# Fitting a nanobody to an Rv3235 family protein

The surface this nanobody covers is a face of β-strands on an Rv3235 family protein from Rhodococcus, where small nonpolar side chains lie among histidines and charged groups. All structures and binding effects here are computed rather than measured.

Target sequence: MLRRPRKTPHNGTSPSTGFTHAPEPRLVGADIFWNRSLRLVLETVDRRRNPRQLKGVLTPSALEVVARLYTSDFSARKLGGAAVHRTHLQAVSESTAEVCATYTRGTQTFAVAGRIDHTDETGWTVTALHVV

Starting nanobody: EVQLLESGGGLVQPGGSLRLSCAASGFTFSGGFMSWVRQAPGKGPEWVSAIRLRSGFTDYADSVKGRFTISRDNSKNTLYLQMNSLRAEDTAVYYCAKFIFSSGSSRYYRGQGTLVTVSS

Co-folded model of the target and the binder:
Amino acid sequence: MLRRPRKTPHNGTSPSTGFTHAPEPRLVGADIFWNRSLRLVLETVDRRRNPRQLKGVLTPSALEVVARLYTSDFSARKLGGAAVHRTHLQAVSESTAEVCATYTRGTQTFAVAGRIDHTDETGWTVTALHVV
Amino acid sequence: EVQLLESGGGLVQPGGSLRLSCAASGFTFSGGFMSWVRQAPGKGPEWVSAIRLRSGFTDYADSVKGRFTISRDNSKNTLYLQMNSLRAEDTAVYYCAKFIFSSGSSRYYRGQGTLVTVSS
């Protein structure tokens, strides 16, 4: 969990004794969505899931990144299936987060970076993605 | 224009130490994650470490944990990797990387890299 900002009125008077440092901005459901989406992405890169099943979870541009890996001779598959190691999320606003994750194949560690956005029309979606 | 410039690589004996630097420009050095990625000759890229620029929270690949330390100085727009107890398998070109998001597009940036050679 990433740390979030707080409030502070400041002037020539003493701060309130009840002043607390506000926590980091929180995104409702973003971490759950990212963890689920990441699993779907890695399953697809490993050819255990059809890219069509990611429609609506990824935007067309993000989906194209995954689809290219799905069709390519992605040599890292030979190292074994992807296993999620850690996920990270940083809120940019109440509707946008920068996301990343690490995953392993055998003894090697790899990374994914991306962006997720929320709208009332779509809910959360993955809007940008880069698989290292 | 975003630029990332790695430095500090070189030839070192096993067990030795090096400190890598990454000078960054062209973006606000205050948010998101920066990372180190390495690529050994003839192999694909491998993630090494990342740091959340605002909080300083760090994470490491198991292969380097306890030996490498990522850090940054936000006032100098600089990312660092302290590498101790170096081994032959650490030989690689090391890149710093940043994923930068903008309205309508997102870009992954990495520098030209700096070569670390650990002679057996």

Numbering runs sequentially along each chain, and residues belong to the nanobody unless marked as the target's. Each step modifies the current lead, the best design so far, and is compared with it.

## D59H and F101Y

Q: What do D59H in CDR2 and F101Y in CDR3 do together?

A: Predicted affinity decreases, so the starting design stays. Asp59 forms a salt bridge with target Arg86, and Phe101 rests on target Glu98, Gly114, Arg115 and Ala128. Losing the charge may matter, but the variant cannot be placed reliably, and neither replacement can be blamed alone.

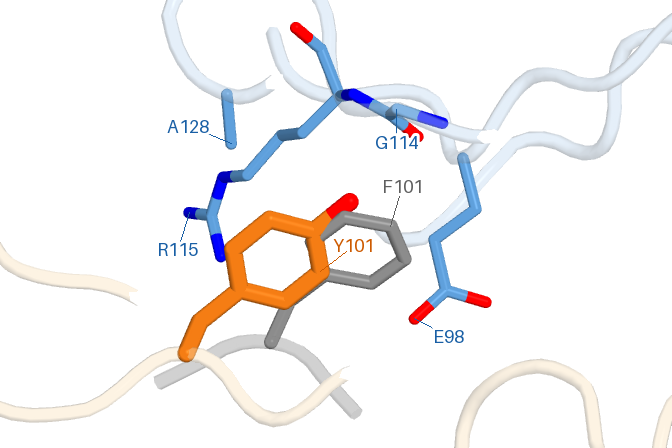
F101Y, with the old side chain gray, the new one orange, and target Glu98, Gly114, Arg115 and Ala128 blue. Here and below, any dashes link polar atoms that lie close in one sampled model; a bond that most other predictions lack is treated as absent in the text.

## R52M and S55N

Q: How do R52M and S55N fare in CDR2?

A: The pair ranks far higher and becomes the current lead. Arg52 lies against target Leu2 and Gln90, whereas Met52 covers target His88, Leu89 and Gln90. Asn55 grazes that glutamine, where serine had no stable partner. The nanobody shifts, bringing Arg54 onto target Gln90 and Val92 and giving Gly32 a backbone hydrogen bond to target Glu98. Uncharged methionine may settle better on this strand, though the credit belongs to the pair.

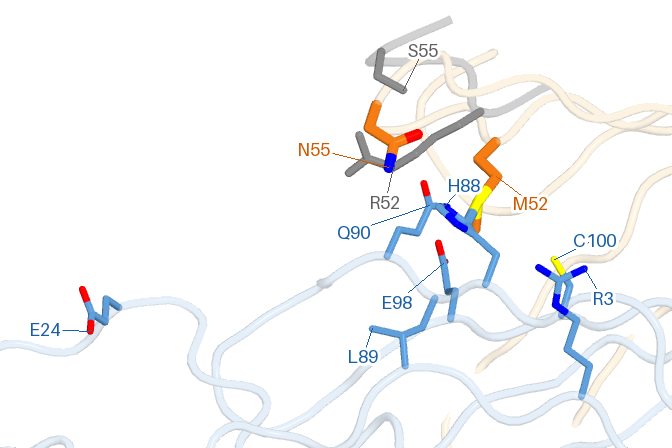
R52M and S55N with target residues including His88, Leu89 and Gln90.

## Y108F

Q: Does removing a CDR3 hydroxyl through Y108F matter?

A: It is predicted to be roughly neutral and is not kept. Either ring lies against target His130, suggesting that the hydroxyl adds little.

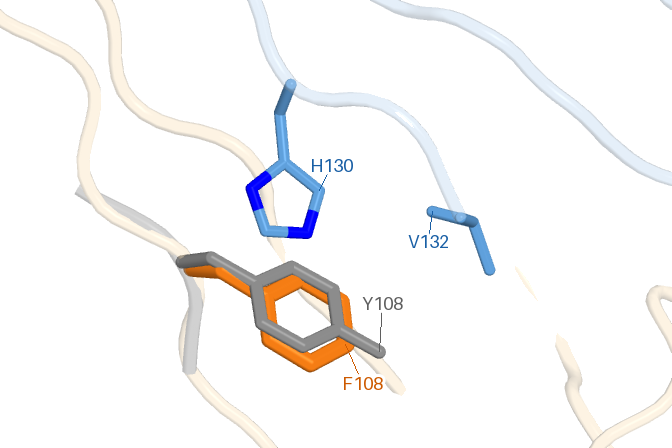
Y108F with target His130 and Val132.

## G31Y

Q: What happens when G31Y adds a ring to CDR1?

A: The design ranks lower and is set aside. Glycine skims target Glu98, and tyrosine adds only faint contact with target Gln90 and Ala91. The nanobody moves, and Arg54 loses target Val92 and a salt bridge to target Glu98, plausibly a poor trade.

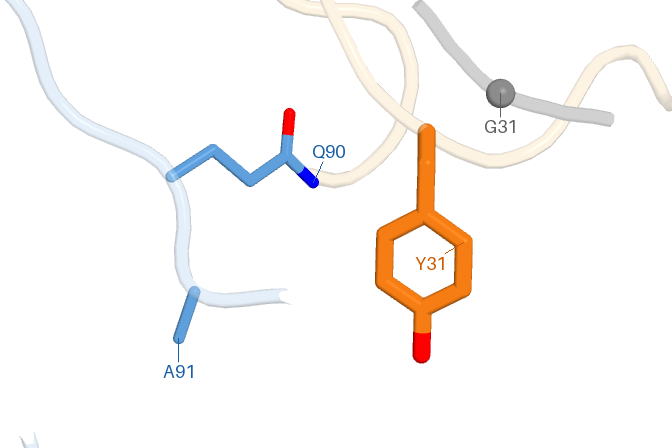
G31Y with target Gln90 and Ala91.

## N55E

Q: What about an acid in CDR2, through N55E?

A: This is predicted to be deleterious, so Asn55 stays. Glutamate presses more closely on target Gln90, but Met52 leaves target Leu89, and Arg54 parts from target Val92 and Glu98. The disturbance to its neighbours may outweigh the local gain.

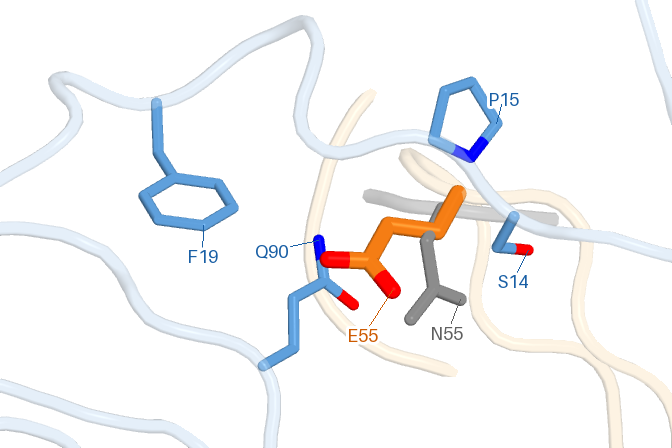
N55E, with the old binder laid onto the new pose, and target Ser14, Pro15, Phe19 and Gln90.

## Y108R

Q: How does Y108R, trading a CDR3 ring for a charge, compare?

A: Predicted affinity increases, and Y108R joins the current lead. Arginine only brushes target His130, where tyrosine packed. Meanwhile, framework Pro45 gains a backbone hydrogen bond to target Gln108, and Glu46 settles against the same residue, so the benefit may be indirect.

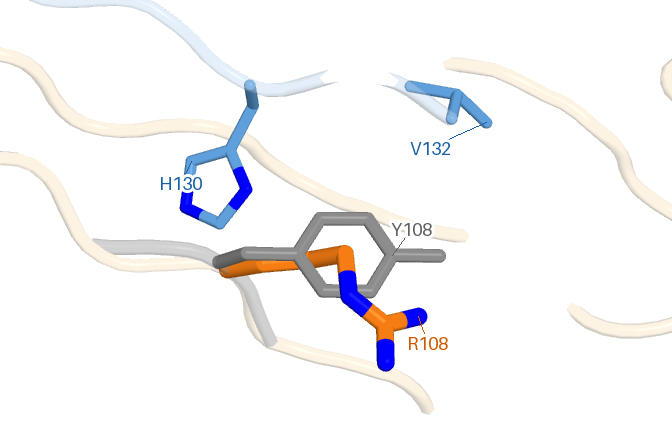
Y108R with target His130 and Val132.

## F33M and F101K

Q: What follows from F33M in CDR1 with F101K in CDR3?

A: Predicted affinity decreases sharply, and both are dropped. Phe33 covers target Glu98, Val99, Cys100 and Ala113, but methionine keeps only the alanine. Phe101 spans target Ala113, Gly114, Arg115, Ala128 and His130, while lysine merely grazes target Thr127. Flat rings probably suit the small residues here, although the two effects cannot be separated.

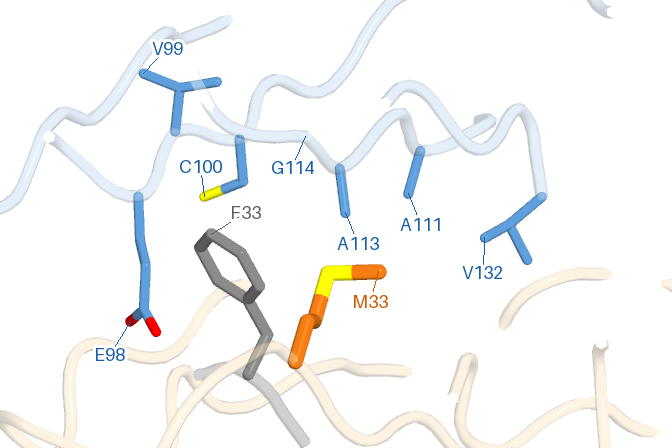
F33M with target residues including Glu98, Val99, Cys100 and Ala113.

## R107L

Q: What does R107L do in CDR3?

A: It ranks lower, so Arg107 remains. Arginine lightly touches target His130, while leucine finds no lasting partner. Pro45 and Glu46 also lose target Gln108, hinting that this position influences how the framework sits.

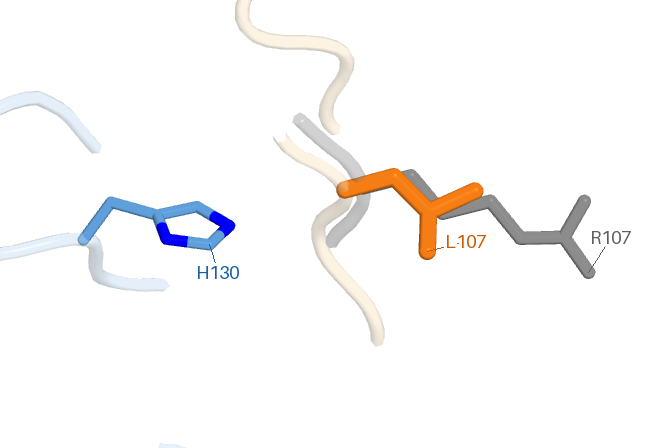
R107L with target His130.

## G32K

Q: How does CDR1 respond to G32K?

A: The replacement is predicted to be deleterious and is discarded. Glycine's backbone hydrogen bonds to target Gln90 and Glu98 vanish, and lysine makes no stable contact, even with that acid. Having no side chain may be what lets the loop approach closely.

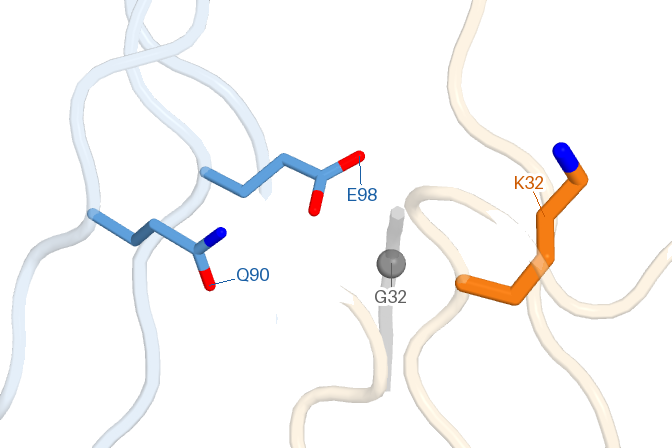
G32K with target Gln90 and Glu98.

## M52Q

Q: What is the effect of M52Q in CDR2?

A: Predicted affinity decreases greatly, and Met52 stays. Methionine nestles against target His88, Leu89, Gln90 and Cys100, whereas the variant has no dependable modelled position. Glutamine is similar in length but polar, which suggests that this spot needs nonpolar packing.

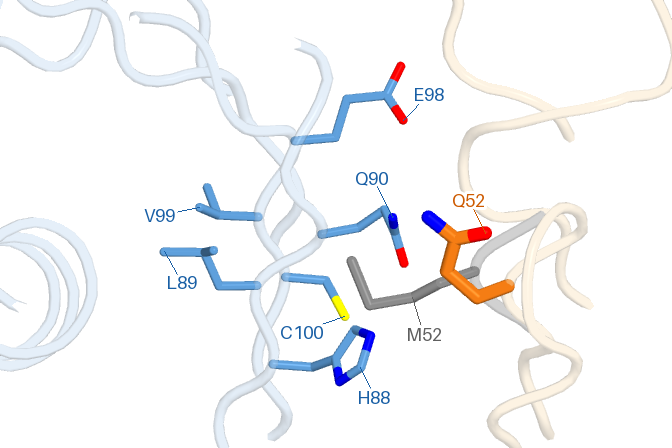
M52Q with target residues including His88, Leu89, Gln90 and Cys100.

## F33Y

Q: Does adding a CDR1 hydroxyl through F33Y matter?

A: The design ranks far higher and becomes the current lead. Tyr33 keeps target Cys100 and Ala113, while Met52 takes over target Glu98 and Val99 and gives up target Leu89. Asn55 gains a hydrogen bond to target His88. The hydroxyl itself shows no hydrogen bond to the target, so the gain may come from this rearrangement.

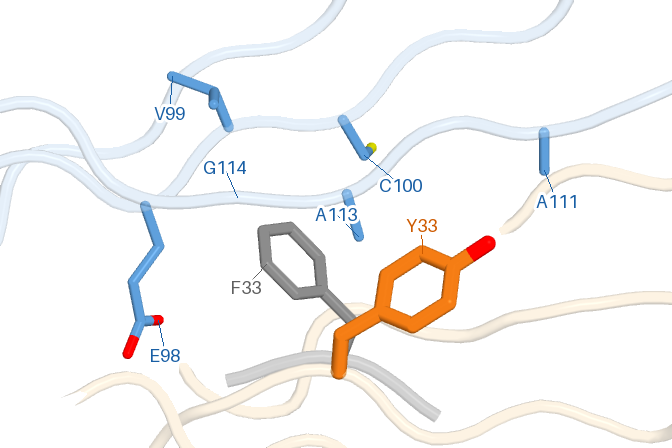
F33Y with target residues including Glu98, Val99, Cys100 and Ala113.

## M52H and R54L

Q: How do M52H and R54L in CDR2 compare with the current lead?

A: They are predicted to be strongly deleterious and are not kept. The variant's placement is uncertain. Histidine may fit poorly where Met52 lies among target His88, Gln90 and Cys100, and leucine cannot reproduce Arg54's salt bridge to target Glu98. Either could be responsible.

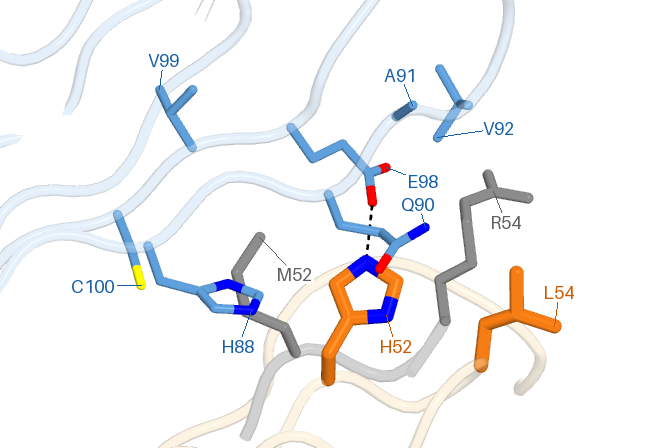
M52H and R54L with target residues including His88, Gln90, Val92 and Glu98.

## M52W and N55H

Q: What if M52W and N55H bring rings into CDR2?

A: The pair ranks far lower and is dropped. No trustworthy complex emerges to show why. Tryptophan may be too bulky for methionine's place, and histidine may disrupt Asn55's hydrogen bonds to target His88 and Gln90.

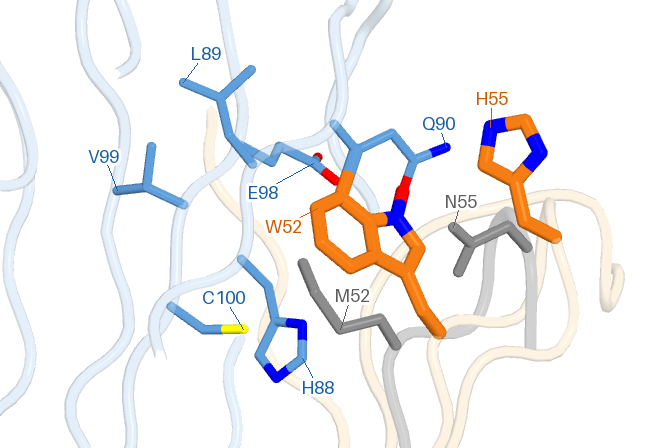
M52W and N55H with target residues including His88, Gln90 and Cys100.

## M52L and F101Q

Q: What comes of pairing M52L in CDR2 with F101Q in CDR3?

A: Predicted affinity decreases steeply, leaving the current lead unchanged. Branched leucine may lack methionine's reach, and glutamine removes the ring lying across target Ala113, Gly114, Arg115 and Ala128. Without a reliable structure or separate replacements, the cause stays open.

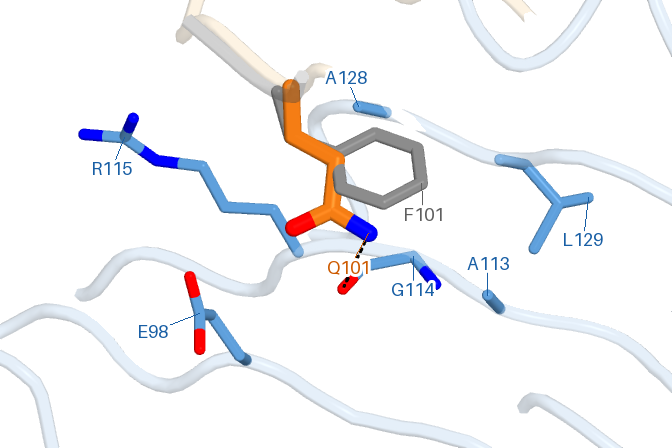
F101Q with target residues including Ala113, Gly114, Arg115 and Ala128.

## Y33T

Q: How does Y33T fare in CDR1?

A: It ranks far lower, so Tyr33 is retained. Threonine loses target Cys100 and scarcely reaches target Ala113. Hydrogen bonds from Asn55 to target His88 and from Asp59 to target Thr102 also disappear. A hydroxyl without the ring appears insufficient.

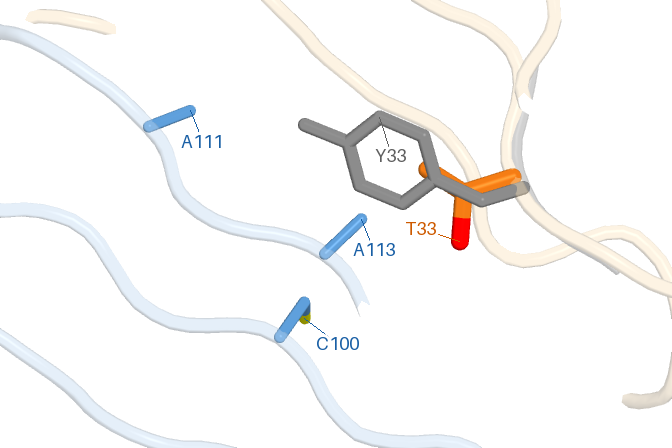
Y33T with target Cys100, Ala111 and Ala113.

## S102R

Q: What does S102R change in CDR3?

A: Predicted affinity is about the same, and Ser102 stays. Serine skims target Arg115, and arginine adds only a light touch on target Ala128, consistent with a peripheral position.

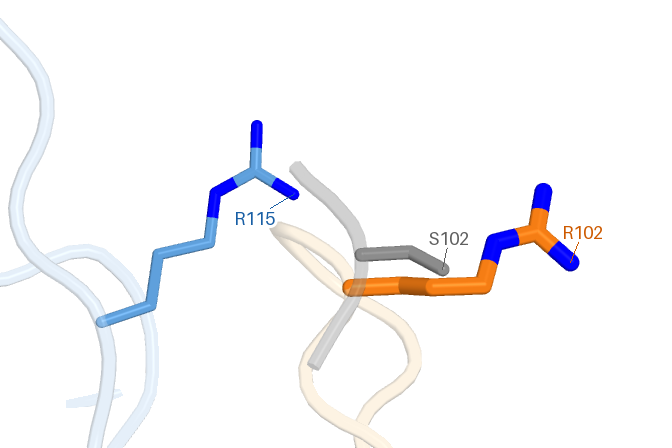
S102R with target Arg115.

## F99S

Q: What happens when F99S removes a CDR3 ring?

A: This step is predicted to be about neutral and is not carried forward. Phenylalanine packs against target His130, whereas serine hydrogen-bonds to it and Arg108 closes in on it. These new contacts may offset the missing ring.

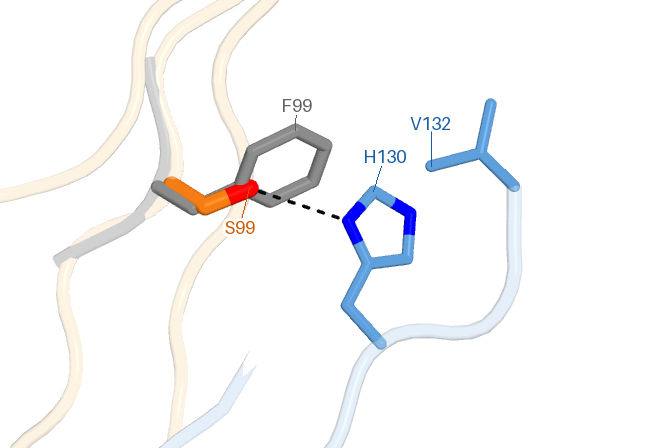
F99S with target His130 and Val132.

## What this target wants from a binder

The best design carries F33Y, R52M, S55N and Y108R. It ranks far higher than the start, with a confidently predicted interface.

Final nanobody: EVQLLESGGGLVQPGGSLRLSCAASGFTFSGGYMSWVRQAPGKGPEWVSAIMLRNGFTDYADSVKGRFTISRDNSKNTLYLQMNSLRAEDTAVYYCAKFIFSSGSSRRYRGQGTLVTVSS

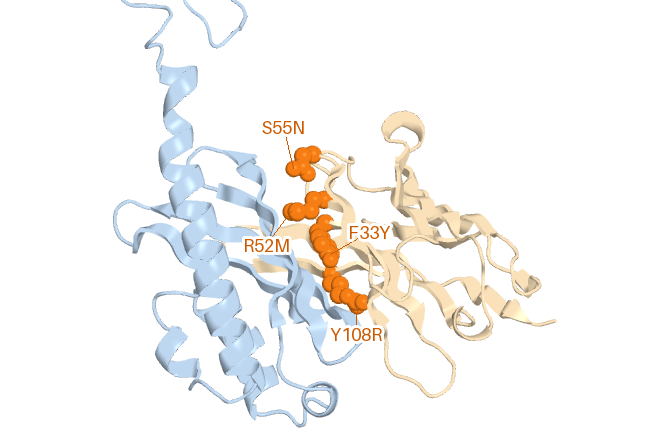
The whole final complex, with the target pale blue, the binder pale orange, and the side chains changed by F33Y, R52M, S55N and Y108R as orange spheres.

The predictions favor aromatic rings over the target's small residues: Tyr33 on target Cys100 and Ala113, and Phe101 around target Gly114 and Ala128, though Phe101 is only ever replaced alongside another residue. At position 52 they favor flexible, nonpolar methionine, reaching from target His88 and Gln90 across to target Glu98, Val99 and Cys100. Trp47 and Phe57, never varied, extend the packing to target Ala111 and Arg86, respectively.

Around this core, the favored design has matched polar partners. Arg54 pairs with target Glu98, Asp59 pairs with target Arg86, and neutral Asn55 hydrogen-bonds to target His88 and Gln90. Arginine is preferred at 107 and 108 despite little direct contact, while 99 and 102 tolerate the replacements tried.

The predictions argue against bulky replacements for Gly31 or Gly32, a small side chain at 33, a polar substitute for Met52 and an acid at 55.